The binder covers a mostly helical surface of a DUF1048 domain-containing protein from Amylolactobacillus, including the start of the chain and a loop between helices. Every structure here is computed, and each verdict rests on a predicted interface score, not a measured affinity.

Target sequence: MENILKKLVGDKKEYSEYKARLAKLPHDYAVAYAAIERYIYNFAAGDGIMTVIYDGLGIFEQAAADNVPLKDVVGEDSVEFATELVNNYPEQMWIVKQQNKLRRTIKELE

Starting minibinder: SLAELKGLLPMVEKIIENGGVPEVKDLINTETNPDMHAYAVKILAFIGGKDEEEQEEILEELKKQVKEEIEKEESN

Computed backbone of the complex, before any changes:
Amino acid sequence: MENILKKLVGDKKEYSEYKARLAKLPHDYAVAYAAIERYIYNFAAGDGIMTVIYDGLGIFEQAAADNVPLKDVVGEDSVEFATELVNNYPEQMWIVKQQNKLRRTIKELE
Amino acid sequence: SLAELKGLLPMVEKIIENGGVPEVKDLINTETNPDMHAYAVKILAFIGGKDEEEQEEILEELKKQVKEEIEKEESN
């Protein structure tokens, strides 16, 4: 029998380490990235999205180290930035999963 | 820890009672305890993208395992 609790505790530790890295960013960068992460969870789900979240922190860390202004990192529309970040994993978006479920249901009736 | 497990159990029960993914997303946005927030994020990762039957199986098994671990810790 699979030990889900043991895996959850390990994955929770990984997320906590990520949050510690996030907290080390300059204030405005940390606030911005935390907001982007929270926004993403509203429409995306699944384990693959954590890879996008963790890799995106690297983008912000590099930008801060290079003194790239926050506006230049996220661009003119932070929602568009967050959307593009997730688009590398389109199968993780909630709406895409529902679309695929509909497609499969109808195809099985053929 | 036992304290985390005792917090985790009612959270898992609430998620099951309130429809899974929607409740987890609400918890991610509202939970102020860092440990419980982290658990909510990772539960979303576990069940997101699964069909409803699979989500329910994962959540019920998690609930069972948390209860068993609490009992072990309280017995020691």

Each trial makes substitutions in the binder and is compared with the best design so far, initially the starting one.

## Trial 1: Position 41

What does Val41Ala do, given that the valine rests against target Tyr15, Tyr41 and Met50? The design is far inferior by the score. Alanine reaches only target Tyr41, probably leaving a hydrophobic pocket underfilled.

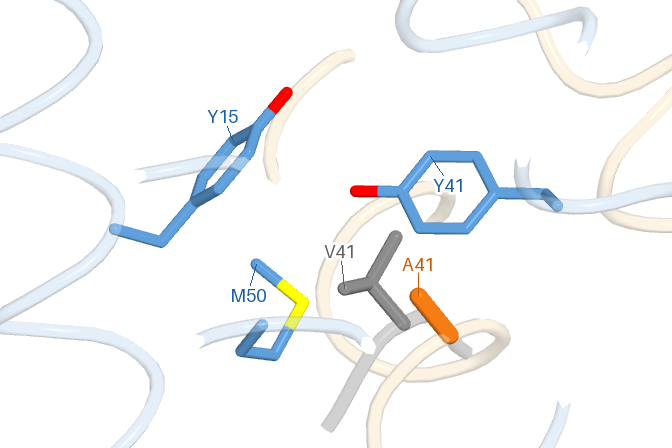
Val41Ala beside target Tyr15, Tyr41 and Met50, with the old side chain gray, the new one orange and target residues blue. These views use one predicted model apiece and draw its polar contacts as dashes; only those that persist from model to model count as bonds in the text.

## Trial 2: Positions 4, 44 and 65

How does Glu4Tyr + Leu44Trp + Gln65Ile fare? The glutamate forms a salt bridge with target Lys12, the leucine touches target Tyr41, and the glutamine hydrogen-bonds to the target backbone at Glu2, Ile4 and Leu5.

It is far inferior by the score, with no reliable binding arrangement predicted. Lost polar bonds or tryptophan's bulk could be responsible.

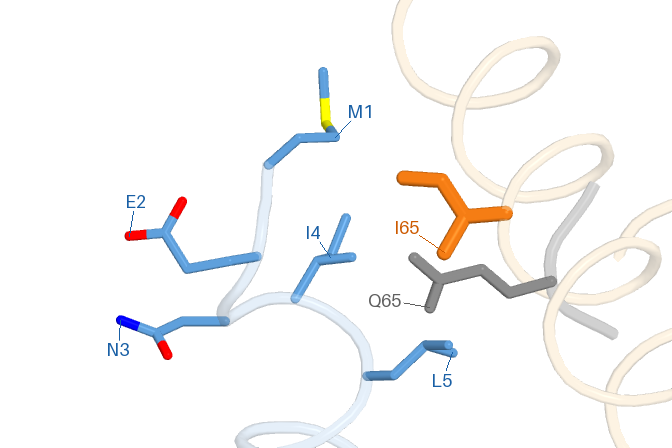
Gln65Ile with target Met1 through Leu5.

## Trial 3: Positions 5, 41 and 61

What follows from Leu5Trp + Val41Lys + Glu61Trp? The leucine meets the target's own Leu5, the valine lies against target Tyr15, Tyr41 and Met50, and the glutamate touches target Met1 and Ile4.

By the score, the result is far inferior, and its placement on the target is uncertain. A charge in the valine's hydrophobic pocket may be costly, though either tryptophan could also interfere.

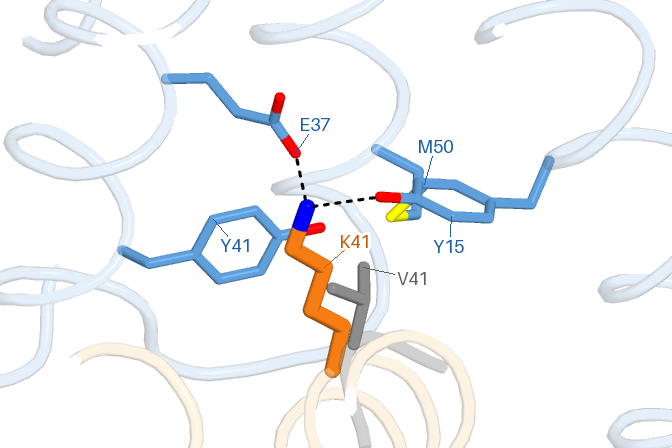
Val41Lys with target Tyr15, Glu37, Tyr41 and Met50.

## Trial 4: Position 39

What happens with Tyr39Asn, where the ring lies across target Leu8, Val9 and Lys12? This design proves far inferior by the score. Asparagine hydrogen-bonds to target Lys12 but reaches neither hydrophobic residue, and binder Glu4 and Ile43 lose their contacts. One hydrogen bond apparently cannot replace broad aromatic packing.

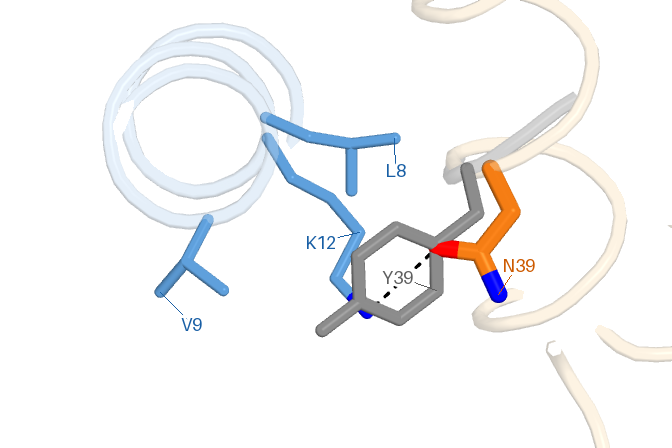
Tyr39Asn with target Leu8, Val9 and Lys12.

## Trial 5: Position 28

Binder Ile28 leans on target Tyr41, so what does Ile28Phe bring? It gives a design far inferior by the score. Phenylalanine keeps that contact, adds target Asn42 and makes a backbone hydrogen bond to target Arg38. These contacts do not explain the drop, though the ring may fit awkwardly.

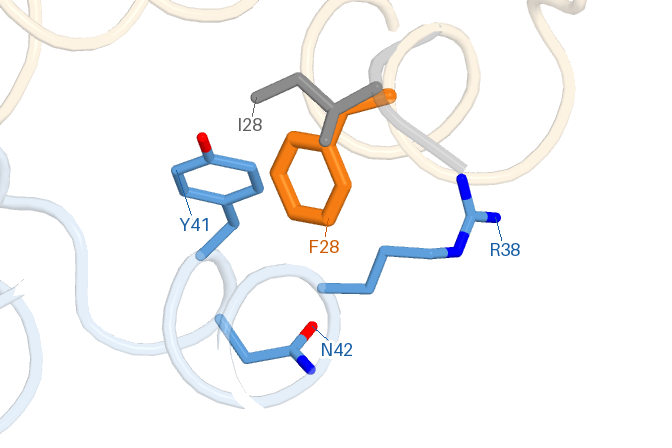
Ile28Phe with target Arg38, Tyr41 and Asn42.

## Trial 6: Position 49

What comes of Gly49Asp, at a loop glycine that only grazes target Lys97? The design is superior by the score and becomes the best so far. Aspartate settles against target Gly46. It may steady the binder's loop, being less flexible than glycine, or suit the nearby lysine's charge, although no salt bridge appears.

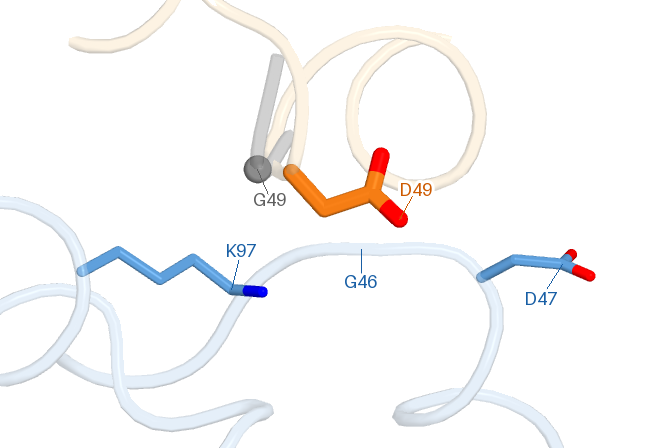
Gly49Asp with target Gly46, Asp47 and Lys97.

## Trial 7: Positions 8, 35 and 52

Where does Leu8Met + Asp35Met + Glu52Arg lead? The leucine touches target Leu8, the aspartate pairs with target Lys12, and the glutamate brushes target Lys101.

The combination is far inferior by the score. Binder Met8 shifts to target Leu5, Met35 hardly reaches target Lys12, and Arg52 finds no lasting partner. Removing acids near target lysines may contribute.

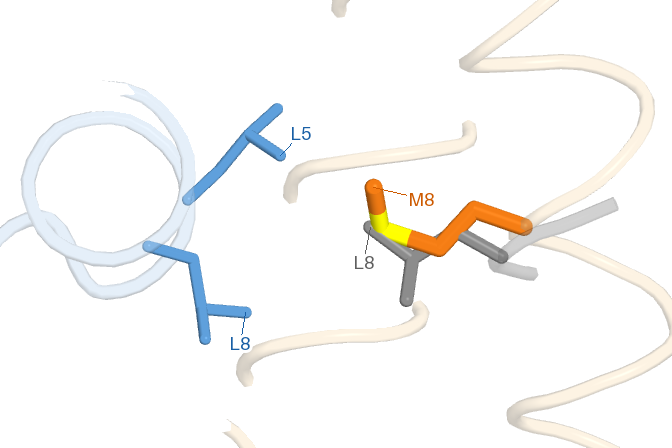
Leu8Met with target Leu5 and Leu8.

## Trial 8: Positions 46, 49 and 66

What is the effect of Phe46Thr + Asp49Glu + Val66Phe? The phenylalanine covers target Ile4, Lys7 and Leu8, the aspartate touches target Gly46, and the valine meets target Leu5.

The outcome is far inferior by the score. Binder Glu49 adds a backbone hydrogen bond to target Lys97 and Phe66 also reaches target Leu8, but Thr46 holds no steady contact. Losing the ring at 46 is a plausible cause, though not tested alone.

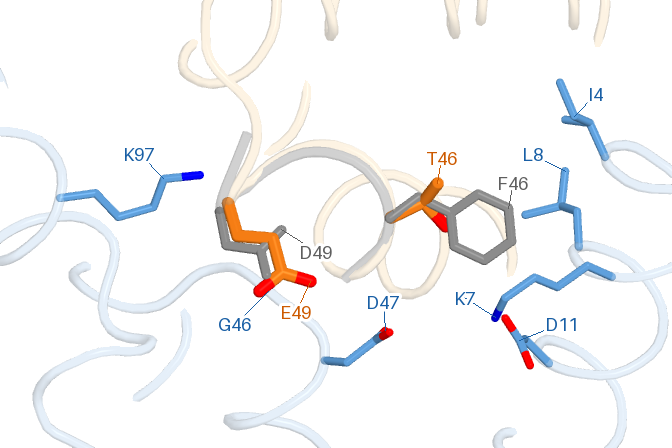
Asp49Glu and Phe46Thr with target Ile4, Lys7, Leu8, Gly46 and Lys97.

## Trial 9: Position 25

Does Lys25Arg matter, when the lysine hydrogen-bonds to the backbone of target Asn42? By the score, the design is about level and is not adopted. Arginine touches target Asn42 and bonds to the target backbone at Tyr41 and Ala44, so either long, basic side chain seems to serve.

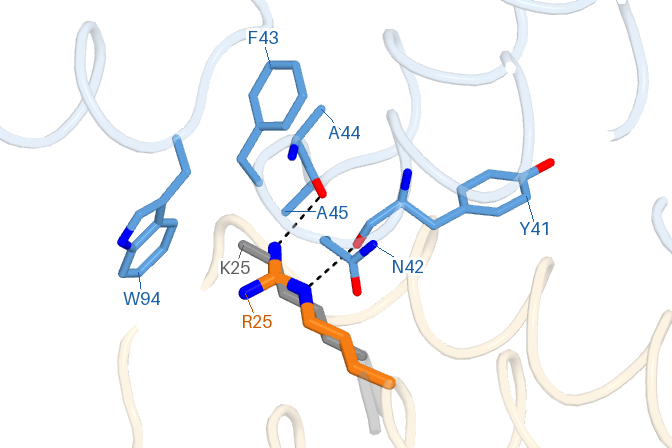
Lys25Arg with target Tyr41 through Ala45.

## Trial 10: Positions 8, 46 and 61

How does the binder respond to Leu8Val + Phe46Lys + Glu61Met? The leucine meets target Leu8, the phenylalanine spans target Ile4, Lys7 and Leu8, and the glutamate touches target Ile4.

It emerges far inferior by the score, and shifts on the target. Binder Val8 meets target Leu5, Lys46 hydrogen-bonds to the backbone of target Leu8, and Met61 scarcely touches that leucine. Binder Tyr39 and Ile43 both leave it, suggesting a disrupted hydrophobic cluster.

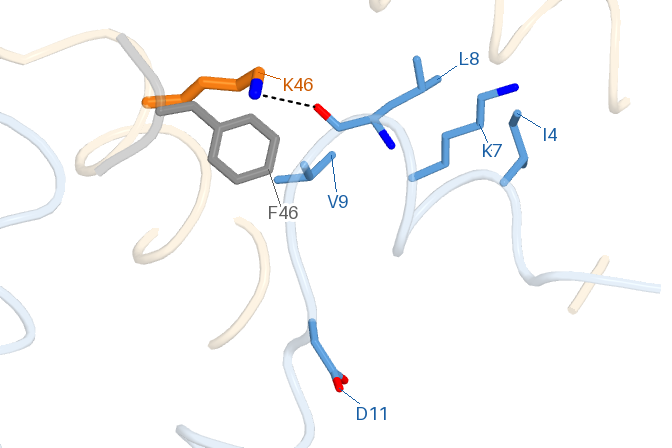
Phe46Lys with target Ile4, Lys7, Leu8, Val9 and Asp11.

## Trial 11: Positions 29, 42 and 62

What results from Asn29Gln + Lys42Phe + Leu62Met? The asparagine skims target Arg38 and Asn42. The lysine touches target Asp11 and Tyr15 and pairs with target Glu14, while the leucine contacts target Ile4, Leu5 and Leu8.

This set is plainly inferior by the score. Binder Gln29 bonds to the backbone of target Arg38, and Phe42 touches target Asp11, Lys12, Tyr15 and Met50. However, Met62 retains only target Ile4, and binder Tyr39, Val41 and Ile43 each lose hydrophobic packing, which may outweigh the gains.

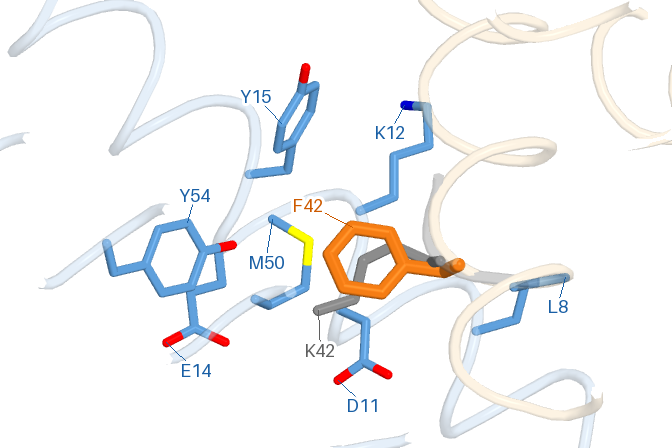
Lys42Phe with target Asp11, Lys12, Glu14, Tyr15 and Met50.

## Trial 12: Positions 25, 40 and 42

What does Lys25Arg + Ala40Leu + Lys42Pro change? Binder Lys25 bonds to the backbone of target Asn42, Ala40 has no steady partner, and Lys42 touches target Asp11 and Tyr15 while pairing with target Glu14.

The design is superior by the score, and all three substitutions are carried forward. Binder Arg25 bonds to the target backbone at Tyr41 and Ala44, Leu40 has no steady contact, and Pro42 rests on target Asp11 and Met50. Binder Leu44 gains a backbone bond with target Gly46, while the salt bridges from positions 35 and 42 disappear. Since arginine alone changed little, positions 40 and 42 probably contribute, perhaps by reshaping their helix.

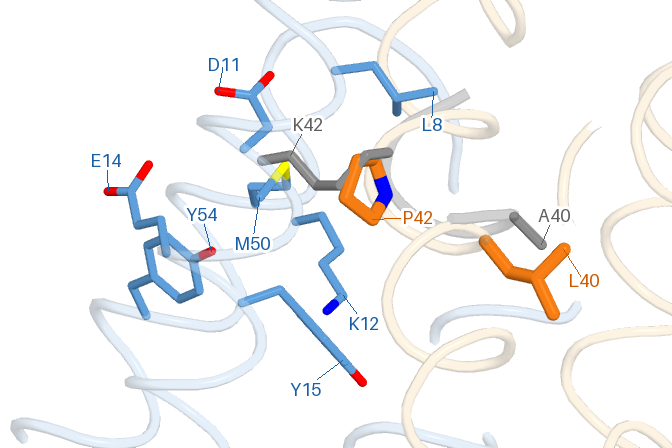
Lys42Pro and Ala40Leu with target Asp11, Glu14, Tyr15 and Met50.

## Trial 13: Positions 38, 42 and 54

How does Ala38Gln + Pro42Ala + Glu54Trp compare? The alanine touches target Lys12, the proline meets target Asp11 and Met50, and the glutamate has no regular partner.

By the score it is plainly inferior. Binder Gln38 extends to target Tyr15 and Ser16 and Asp35 regains its salt bridge, but Ala42 makes only glancing contacts and Trp54 no steady ones. Proline's fit may be missed, though the substitutions cannot be separated.

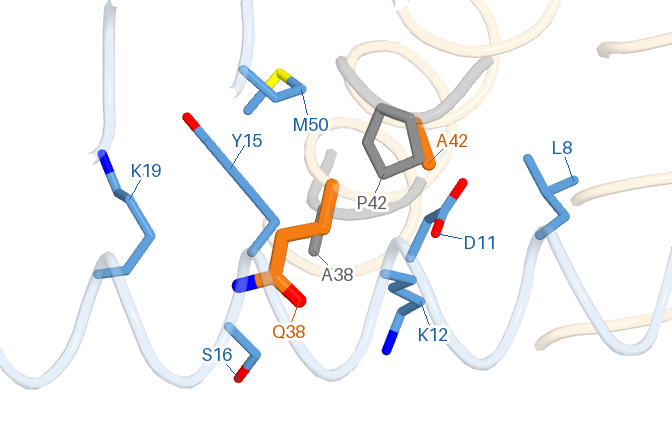
Ala38Gln and Pro42Ala with target Asp11, Lys12, Tyr15, Ser16 and Met50.

## Trial 14: Positions 4, 5 and 42

What about Glu4Lys + Leu5His + Pro42Arg? The glutamate pairs with target Lys12, the leucine touches target Leu5, and the proline contacts target Asp11 and Met50.

These leave the design far inferior by the score. Binder Arg42 forms salt bridges with target Asp11 and Asp47, and His5 still meets target Leu5. But binder Lys4 sits near the like-charged target Lys12, and Phe46 loses target Leu8. Repulsion and looser packing could both contribute.

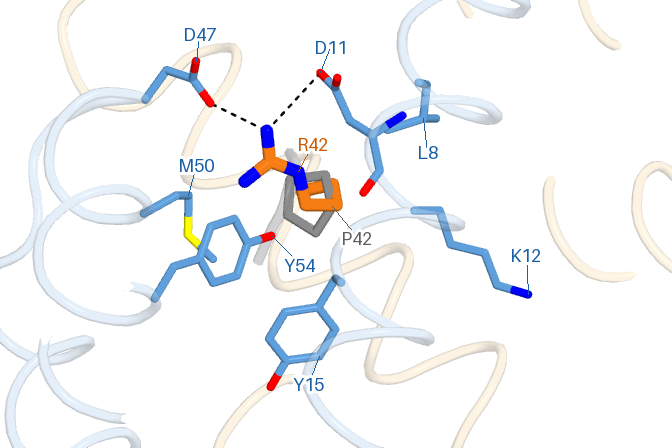
Pro42Arg with target Asp11, Lys12, Tyr15, Asp47 and Met50.

## Trial 15: Position 26

What does Asp26Ser do at a site with no steady target contact? The design is essentially unchanged by the score and is not kept. Serine also finds no partner. Binder Leu44 loses its contacts with target Ala45 and Gly46, suggesting these are not decisive.

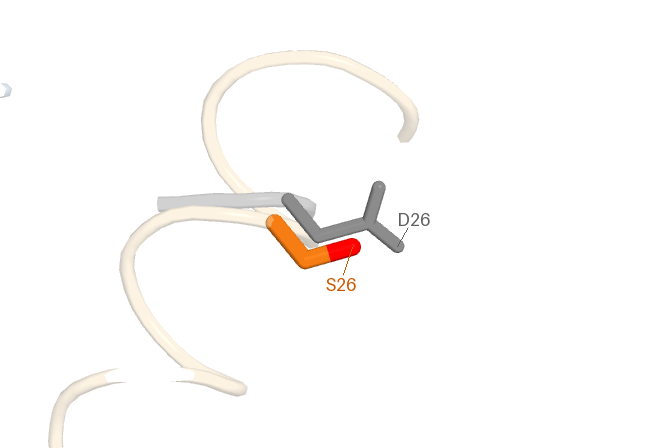
Asp26Ser, with no target residue close enough to draw.

## Trial 16: Position 75

And Ser75Ala, in the binder's tail, where serine has no lasting target contact? The two designs are comparable by the score, so serine stays. Alanine likewise stays off the target, which probably explains the indifference.

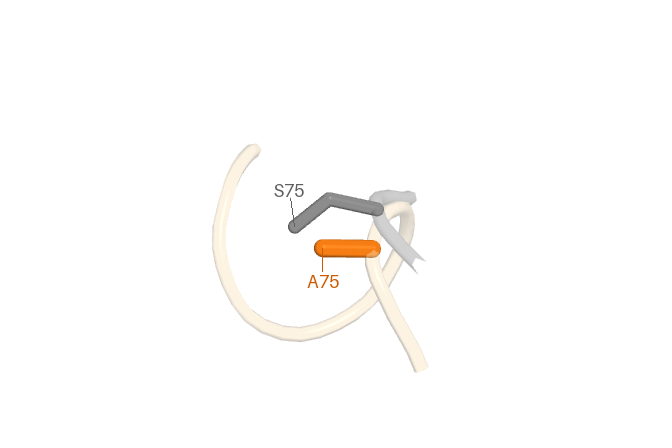
Ser75Ala, with no target residue near enough to show.

## The resulting design

The best design overall comes from trial 12 and carries Lys25Arg + Ala40Leu + Lys42Pro + Gly49Asp. It is far superior to the start by the score, and its interface is predicted with confidence.

Final sequence: SLAELKGLLPMVEKIIENGGVPEVRDLINTETNPDMHAYLVPILAFIGDKDEEEQEEILEELKKQVKEEIEKEESN

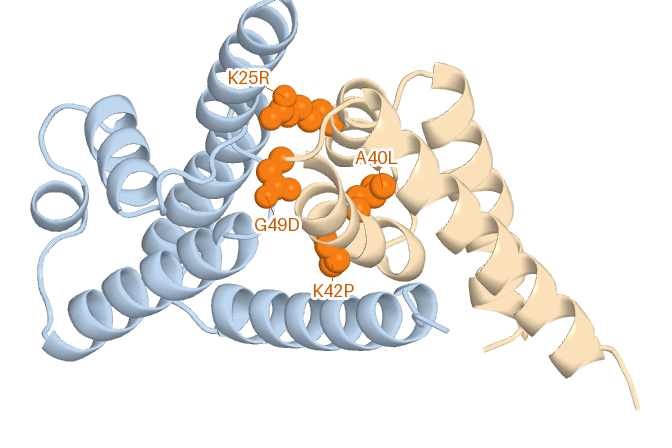
The final complex, with the target pale blue, the binder pale orange and side chains that differ from the start as orange spheres.

## What does this target want from a binder?

The predictions favor hydrophobic cover for target Ile4, Leu5 and Leu8, supplied by binder Leu5, Tyr39, Ile43, Phe46, Leu62 and Val66. Around target Tyr41, they favor branched aliphatic side chains at binder positions 28 and 41. Single substitutions give the clearest support for Ile28, Tyr39 and Val41, and for aspartate over glycine at 49.

Polar contacts complete the modelled interface: binder Glu4 pairs with target Lys12, while Gln65, Ala45 and a basic residue at 25 bond to the target's backbone. Proline at 42 with leucine at 40 is favored, though only as part of a combination.

The predictions discourage shrinking binder Tyr39 or Val41 and placing phenylalanine at 28. Less directly, they argue against a polar residue at 46 or a positive charge facing target Lys12. Extra hydrogen bonds and salt bridges do not rescue the designs that lose hydrophobic packing.